Editing a nanobody against a fatty-acid binding protein

The starting design was a 121-residue nanobody modelled against a cytosolic fatty-acid binding domain protein from Medioppia subpectinata. Every structure and outcome here was a computer prediction, not a laboratory measurement.

Target: MTDFTGTYKVVSADNFDAFLKELGANDDMVAKLDPSTGQLTIKKNGPVYTLIQTSAMFDREVQFELGKEYEDKHLDGSPVKGLVIADGNKLIQTACIDGKELEVVRELNGDELIVTASFNGAVANGVYQRV

Starting nanobody: QVQLVESGGGLVQAGDSLRLSCAASGLTSSLYVMGWFRQAPGREREFVASIIDNTITLYGTDSVKGRFAISRDNAKNTMYLQMNSLKPEDTAVYYCAADKFVFSSDSAGYWGQGTQVTVSS

Co-folded model of the target and the binder:
């Protein structure tokens, strides 16, 4: 099993503004979520993962077990059901929002975490470095 | 029906800490977001911070995030704002707010009556 645990700092981010806008974010919210200051921490305690996302004006923390549906939140604050599975070196997160699939794939190659986020035709890419 | 009551305001010195509380009653499951706004004399009300359960936290500025921490105790229906390293610029009336959606810069569905925070130099 690939060990995804660690703290990762953003090295590059592309097209996250378009991705966030498809999810319903306005310009003010896109600015608050600024990916250039992003950090991701993944922890594991037994079967439970904790995913912690921080940036200049935004913090998010969720817990999940692989293969088990969990409670998450849409950017508008409403509840959403999420699912995370592991496939080799990839963590694949999915959710259904308004009948459309949100997908976030986190692929670990050595100390580099490659993130691909897609929703409603918008695709964002990020590269994070383990620190 | 929804009532938000702030407490914990007061007069403090620059560099001090203060913890604001917002007791909520009448909340429904559709009111996912709680948060704080503030208004200084002669200025427009500005967003300070919001929280959705204990999952998502947003802050109005970098300066606030570095010094203030928002938290929520769902069992007590109480939200808190821990304010550290207070500056005279933080002097304002602080309002508790709630809504079914993440706050925009100028609106929330429900408001408290406000609590005064005064920071002397």
């Amino acid at each position: 099993m690939t060990d995804f645990t660690g703290t990762y700092k953003v090295v590059s981010a592309d097209n996250f503004d378009a991705f966030l806008k498809e999810l319903g974010a306005n310009d003010d919210m896109v600015a608050k979520l600024d990916p250039s200051t992003g950090q991701l921490t993944i922890k594991k305690n037994g079967p439970v993962y904790t995913l912690i996302q921080t940036s200049a004006m935004f913090d998010r923390e969720v817990q999940f077990e692989l293969g088990k549906e969990y409670e998450d939140k849409h950017l508008d604050g409403s509840p959403v059901k999420g699912l995370v599975i592991a496939d080799g070196n990839k963590l694949i997160q999915t959710a259904c929002i308004d009948g459309k699939e949100l997908e976030v794939v986190r692929e670990l190659n050595g100390d580099e975490l490659i993130v691909t986020a897609s929703f409603n035709g918008a695709v964002a890419n990020g590269v994070y470095q383990r620190v | 029906q929804v009532q938000l009551v702030e407490s914990g305001g007061g007069l403090v010195q620059a560099g001090d800490s203060l913890r604001l509380s917002c007791a909520a009653s009448g909340l429904t499951s559709s009111l996912y977001v709680m948060g704080w706004f503030r208004q200084a004399p002669g200025r427009e009300r500005e967003f300070v911070a919001s929280i959705i359960d204990n999952t998502i936290t947003l802050y109005g500025t970098d300066s606030v995030k570095g010094r203030f921490a928002i938290s929520r105790d769902n069992a007590k229906n109480t939200m808190y704002l821990q304010m550290n390293s207070l500056k005279p610029e933080d002097t304002a009336v602080y309002y508790c707010a709630a809504d079914k959606f993440v706050f925009s810069s100028d609106s929330a569905g429900y408001w408290g009556q406000g609590t005064q925070v005064t920071v002397s130099s």

Numbering is sequential along each chain, with no antibody scheme applied. The nanobody's second binding loop, CDR2, lay along a target strand, its Thr55, Thr57 and Tyr59 making backbone hydrogen bonds to the target's Glu61, Asp59 and Met57. Binder Asp53 and Lys65 formed salt bridges with target Lys73 and Asp59, while CDR1 and CDR3 rested on the target stretch from Asp76 to Pro79.

1. T57A shortened a residue whose backbone bonded to target Asp59. The mutant was dropped, with far weaker predicted binding. It had no reliable placement on the target, suggesting that the side chain mattered, perhaps because threonine favors a strand shape more than alanine does.

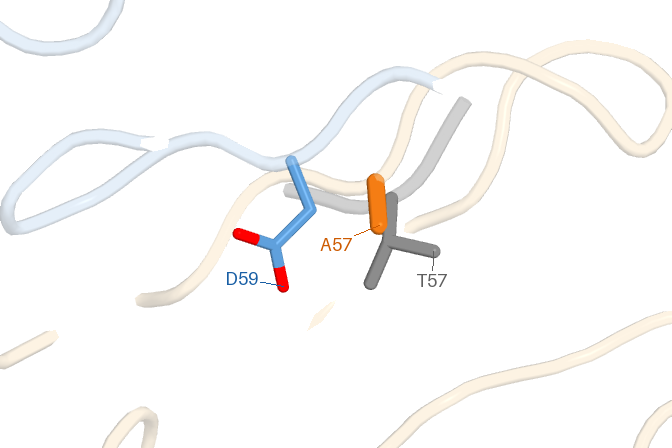
T57A beside target Asp59, with the old side chain gray, the new one orange and the target blue. Throughout, dashed lines are the polar contacts of just the one model drawn; the description keeps to bonds found in a majority of the models.

2. I52V/L58F changed an isoleucine touching target Lys73 and Gly77 and a leucine touching target Lys32 and Phe58. With this pair, affinity was expected to fall. Val52 lost Gly77, and the new phenylalanine added target Leu33. The ring may have fitted awkwardly, but the two effects could not be separated.

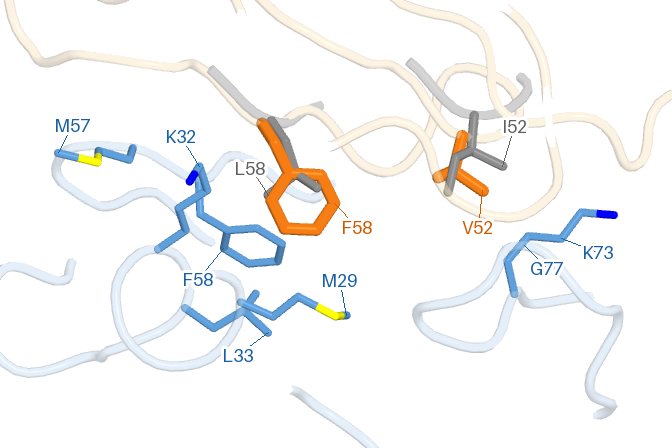
I52V/L58F among target Lys32, Leu33, Phe58, Lys73 and Gly77.

3. T55I/F101H replaced a threonine lying against target Lys73 and a phenylalanine against target Asp76. Swapped in, the pair greatly boosted predicted binding and was carried forward. Ile55 kept its backbone bond and also reached target Val62 and Asp72, while His101 stayed on Asp76. Extra nonpolar packing, a more polar neighbor for the aspartate, or both may have helped.

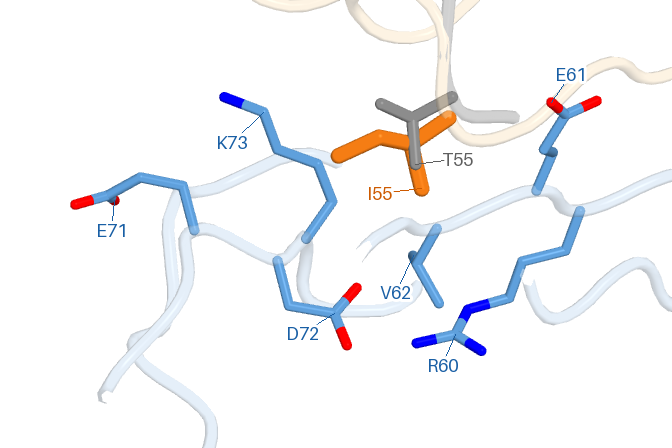
T55I near target Glu61, Val62, Asp72 and Lys73.

4. I52V/I55T changed two isoleucines that both touched target Lys73. In the best design so far, this was a predicted setback and was discarded. Val52 kept its contacts, but Thr55 gave up target Val62 and Asp72, pointing to position 55 as the likelier cause.

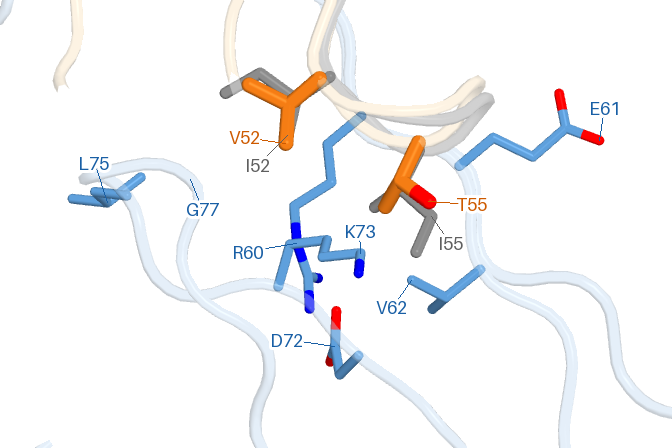
I52V/I55T with target Val62, Asp72, Lys73 and Gly77.

5. I52V/Y59L trimmed the isoleucine on target Lys73 and Gly77 and replaced a tyrosine that bonded to and leaned on target Met57. This mutant was dropped, as its modelled binding was far worse. No dependable arrangement emerged, so contacts could not explain it, though losing the aromatic ring was one possibility.

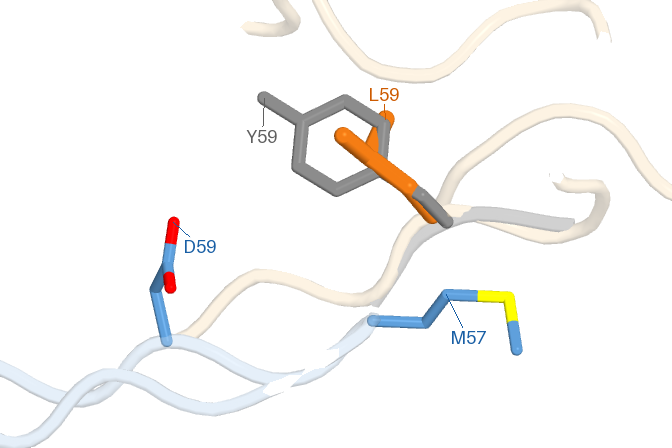
Y59L overlaid on the earlier design's pose, beside target Met57 and Asp59.

6. Y32S/T57I altered a tyrosine covering target Gly77, Ser78 and Pro79 and the threonine paired with target Asp59. Affinity was expected to hold about steady, and neither edit was kept. Ser32 hydrogen-bonded to the Gly77 backbone, perhaps offsetting the lost packing. Ile57, branched near the backbone like threonine, preserved the strand pairing.

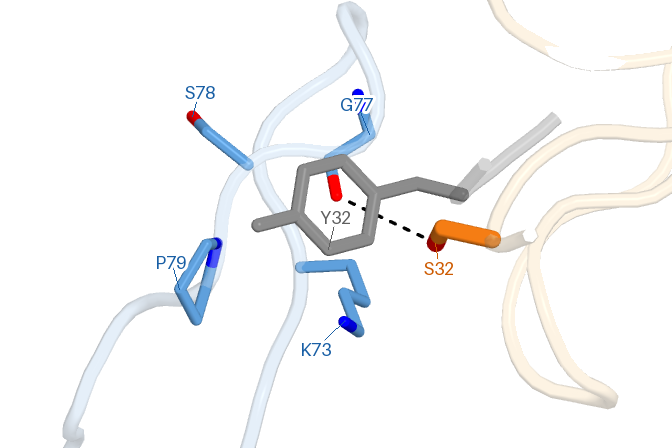
Y32S beside target Gly77, Ser78 and Pro79.

7. I55F/L58D replaced the isoleucine on target Val62, Asp72 and Lys73 and the leucine on target Met29, Lys32 and Phe58. The change severely impaired predicted binding and was rejected. The mutant could not be placed with confidence. A charge among the leucine's largely greasy neighbors was plausibly costly, although the bulkier Phe55 could also have interfered.

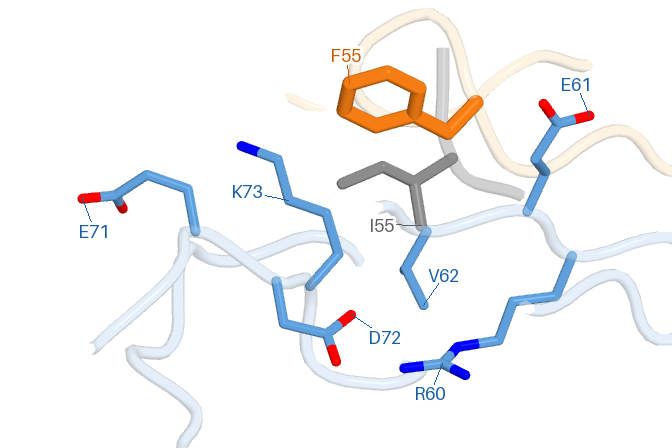
I55F overlaid on the earlier design's pose, near target Val62, Asp72 and Lys73.

8. I55T/K100R changed that same isoleucine and a CDR3 lysine that only grazed target Asp76 and Gly77. The pair was a large predicted setback and was not kept. Thr55 retained only its backbone bond to target Glu61, and Arg100 merely brushed Asp76. Lost packing at 55 probably contributed, with the arginine's share unknown.

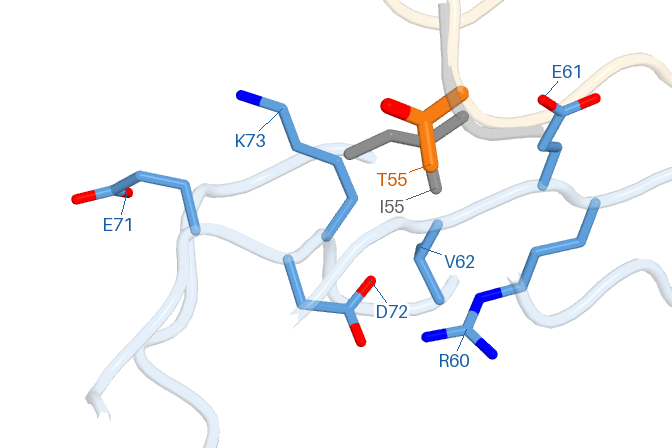
I55T near target Glu61, Val62, Asp72 and Lys73.

9. Y59H/V102M edited the tyrosine on target Met57 and a valine that touched target Met29 and Asp76, bonding to the latter's backbone. Predicted to bind far worse, the mutant was dropped. His59 kept its backbone bond but lost the packing, while Met102 held only Met29. Either loss could have loosened the interface.

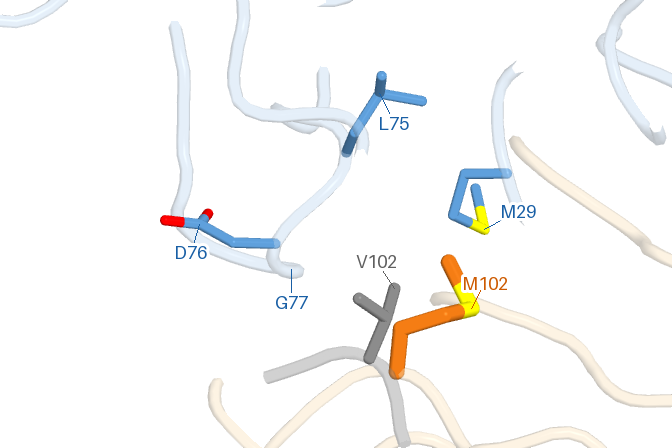
V102M with target Met29, Leu75, Asp76 and Gly77.

10. T57S/Y59V shrank the residues paired with target Asp59 and Met57. With both edits, computed affinity fell sharply, and they were set aside. No trustworthy bound structure was found. As one reading, backbone pairing here needed support from larger side chains.

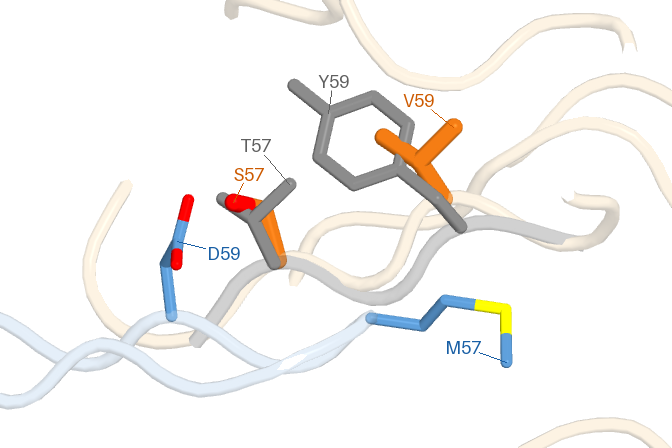
T57S/Y59V overlaid on the earlier design's pose, beside target Met57 and Asp59.

11. I56V removed one carbon from an isoleucine touching target Phe58 and Arg60. In the best design so far, it impaired predicted binding, so Ile56 stayed. Val56 still met Phe58 but not Arg60, suggesting that the longer side chain filled this spot better.

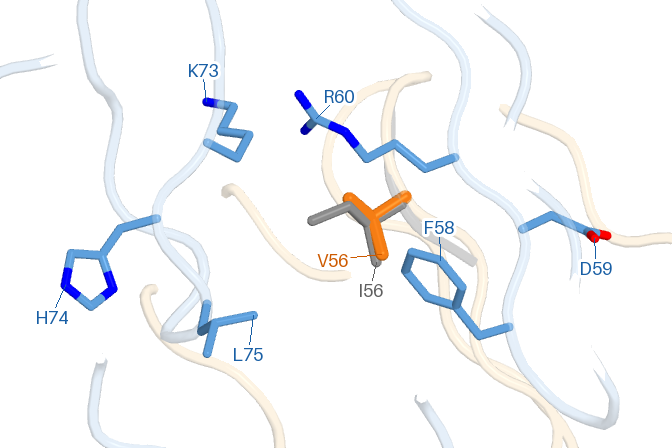
I56V among target Phe58, Arg60 and Lys73.

12. T57Y/F103K changed the threonine bonded to target Asp59 and a CDR3 phenylalanine with no consistent target contact. The pair was a predicted improvement and was adopted. Tyr57 kept the backbone bond and added packing against Asp59, while Lys103 likewise found no lasting partner. The new packing was a plausible reason, though an indirect effect of the lysine remained possible.

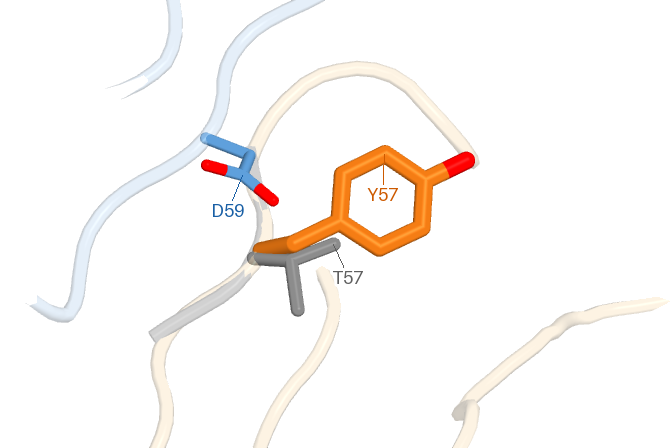
T57Y beside target Asp59.

13. Y57T/H101S reverted the tyrosine on target Asp59 and shortened the histidine on target Asp76. This mutant was dropped for much weaker predicted binding. Thr57 kept only the backbone bond, and Ser101 still touched Asp76. The fall exceeded the preceding gain, hinting that the histidine mattered too.

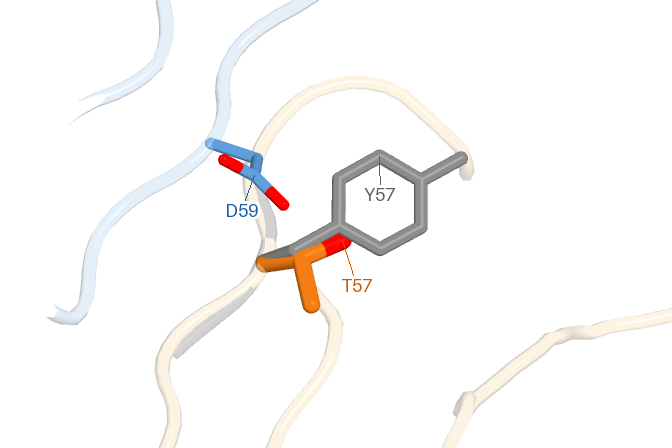
Y57T beside target Asp59.

14. I52V, now alone, shortened the isoleucine against target Lys73 and Gly77. Affinity was expected to rise, and the edit was kept. Val52 held both contacts, and binder Ser104 gained a hydrogen bond to target Asp28, perhaps through a small settling of the loops. The earlier losses involving Val52 may therefore have reflected its partner edits or the different background.

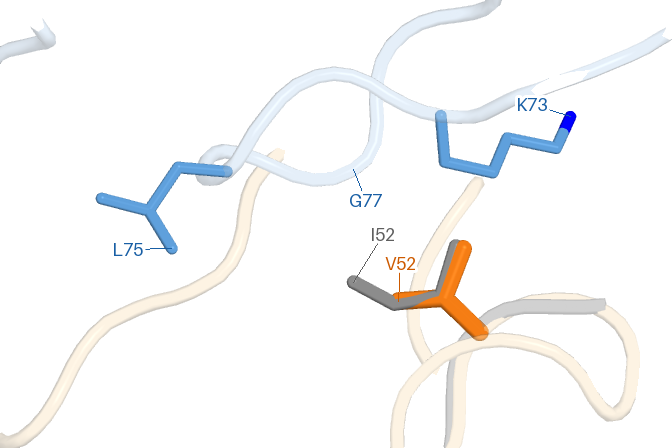
I52V with target Lys73, Leu75 and Gly77.

15. D53E/I56V lengthened the aspartate salt-bridged to target Lys73 and shortened the isoleucine now touching target Phe58 and Lys73. Swapped in, the pair badly impaired modelled binding and was discarded. Glu53 kept the bridge, but Val56 lost Lys73. That echoed the earlier I56V result, although the contacts did not explain the larger fall.

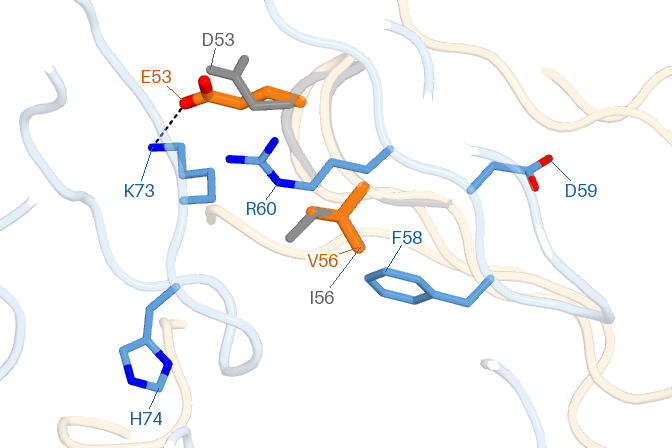
D53E/I56V near target Phe58, Arg60 and Lys73.

16. Y59F/S104N changed the tyrosine paired with target Met57 and a serine hydrogen-bonded to target Asn26 and Asp28. The pair was about neutral for predicted binding and was not adopted. Phe59 kept the pairing, lay against Met57 and added a backbone bond to target Lys32. Asn104 kept Asp28, lost Asn26 and touched Lys32. The tyrosine's hydroxyl thus seemed dispensable.

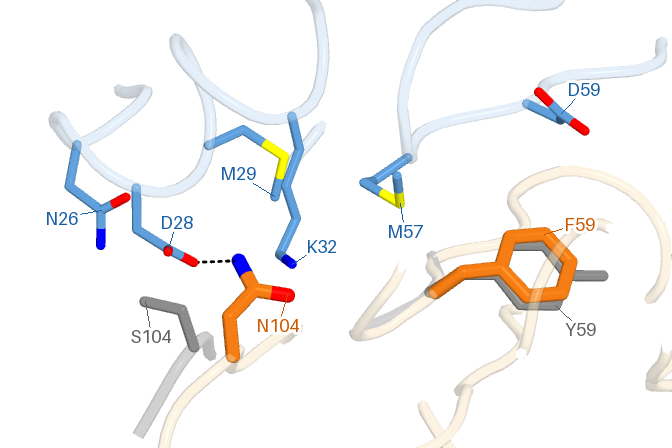
Y59F/S104N with target Asn26, Asp28, Lys32 and Met57.

The best design overall was mutant 14, carrying I52V/T55I/T57Y/F101H/F103K. It was predicted to bind far better than the start, with a confidently modelled interface.

Final nanobody: QVQLVESGGGLVQAGDSLRLSCAASGLTSSLYVMGWFRQAPGREREFVASIVDNIIYLYGTDSVKGRFAISRDNAKNTMYLQMNSLKPEDTAVYYCAADKHVKSSDSAGYWGQGTQVTVSS

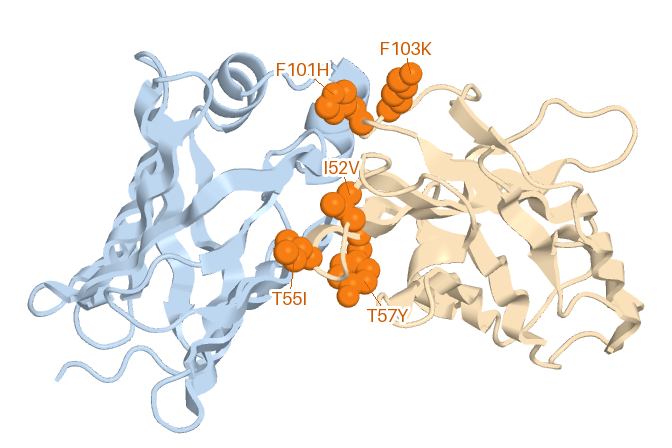
The final complex, with the target pale blue, the binder pale orange and side chains that differ from the start as orange spheres.

Against this target, the predictions favored backbone pairing from binder positions 55, 57 and 59 to target Glu61, Asp59 and Met57, supported by substantial side chains: isoleucine at 55, tyrosine at 57, and tyrosine or phenylalanine at 59. Between them, nonpolar Ile56 and Leu58 covered target Phe58, while Val52 and acidic Asp53 met target Lys73. In CDR3, the favored design held target Asp76 with His101 and Val102, and target Asp28 with a small polar residue at 104.

The predictions argued most directly against alanine at 57 and valine at 56. Threonine or phenylalanine at 55, serine at 57 or 101, aspartate or phenylalanine at 58, leucine, valine or histidine at 59, and methionine at 102 also looked worth avoiding, though each was judged only alongside another edit.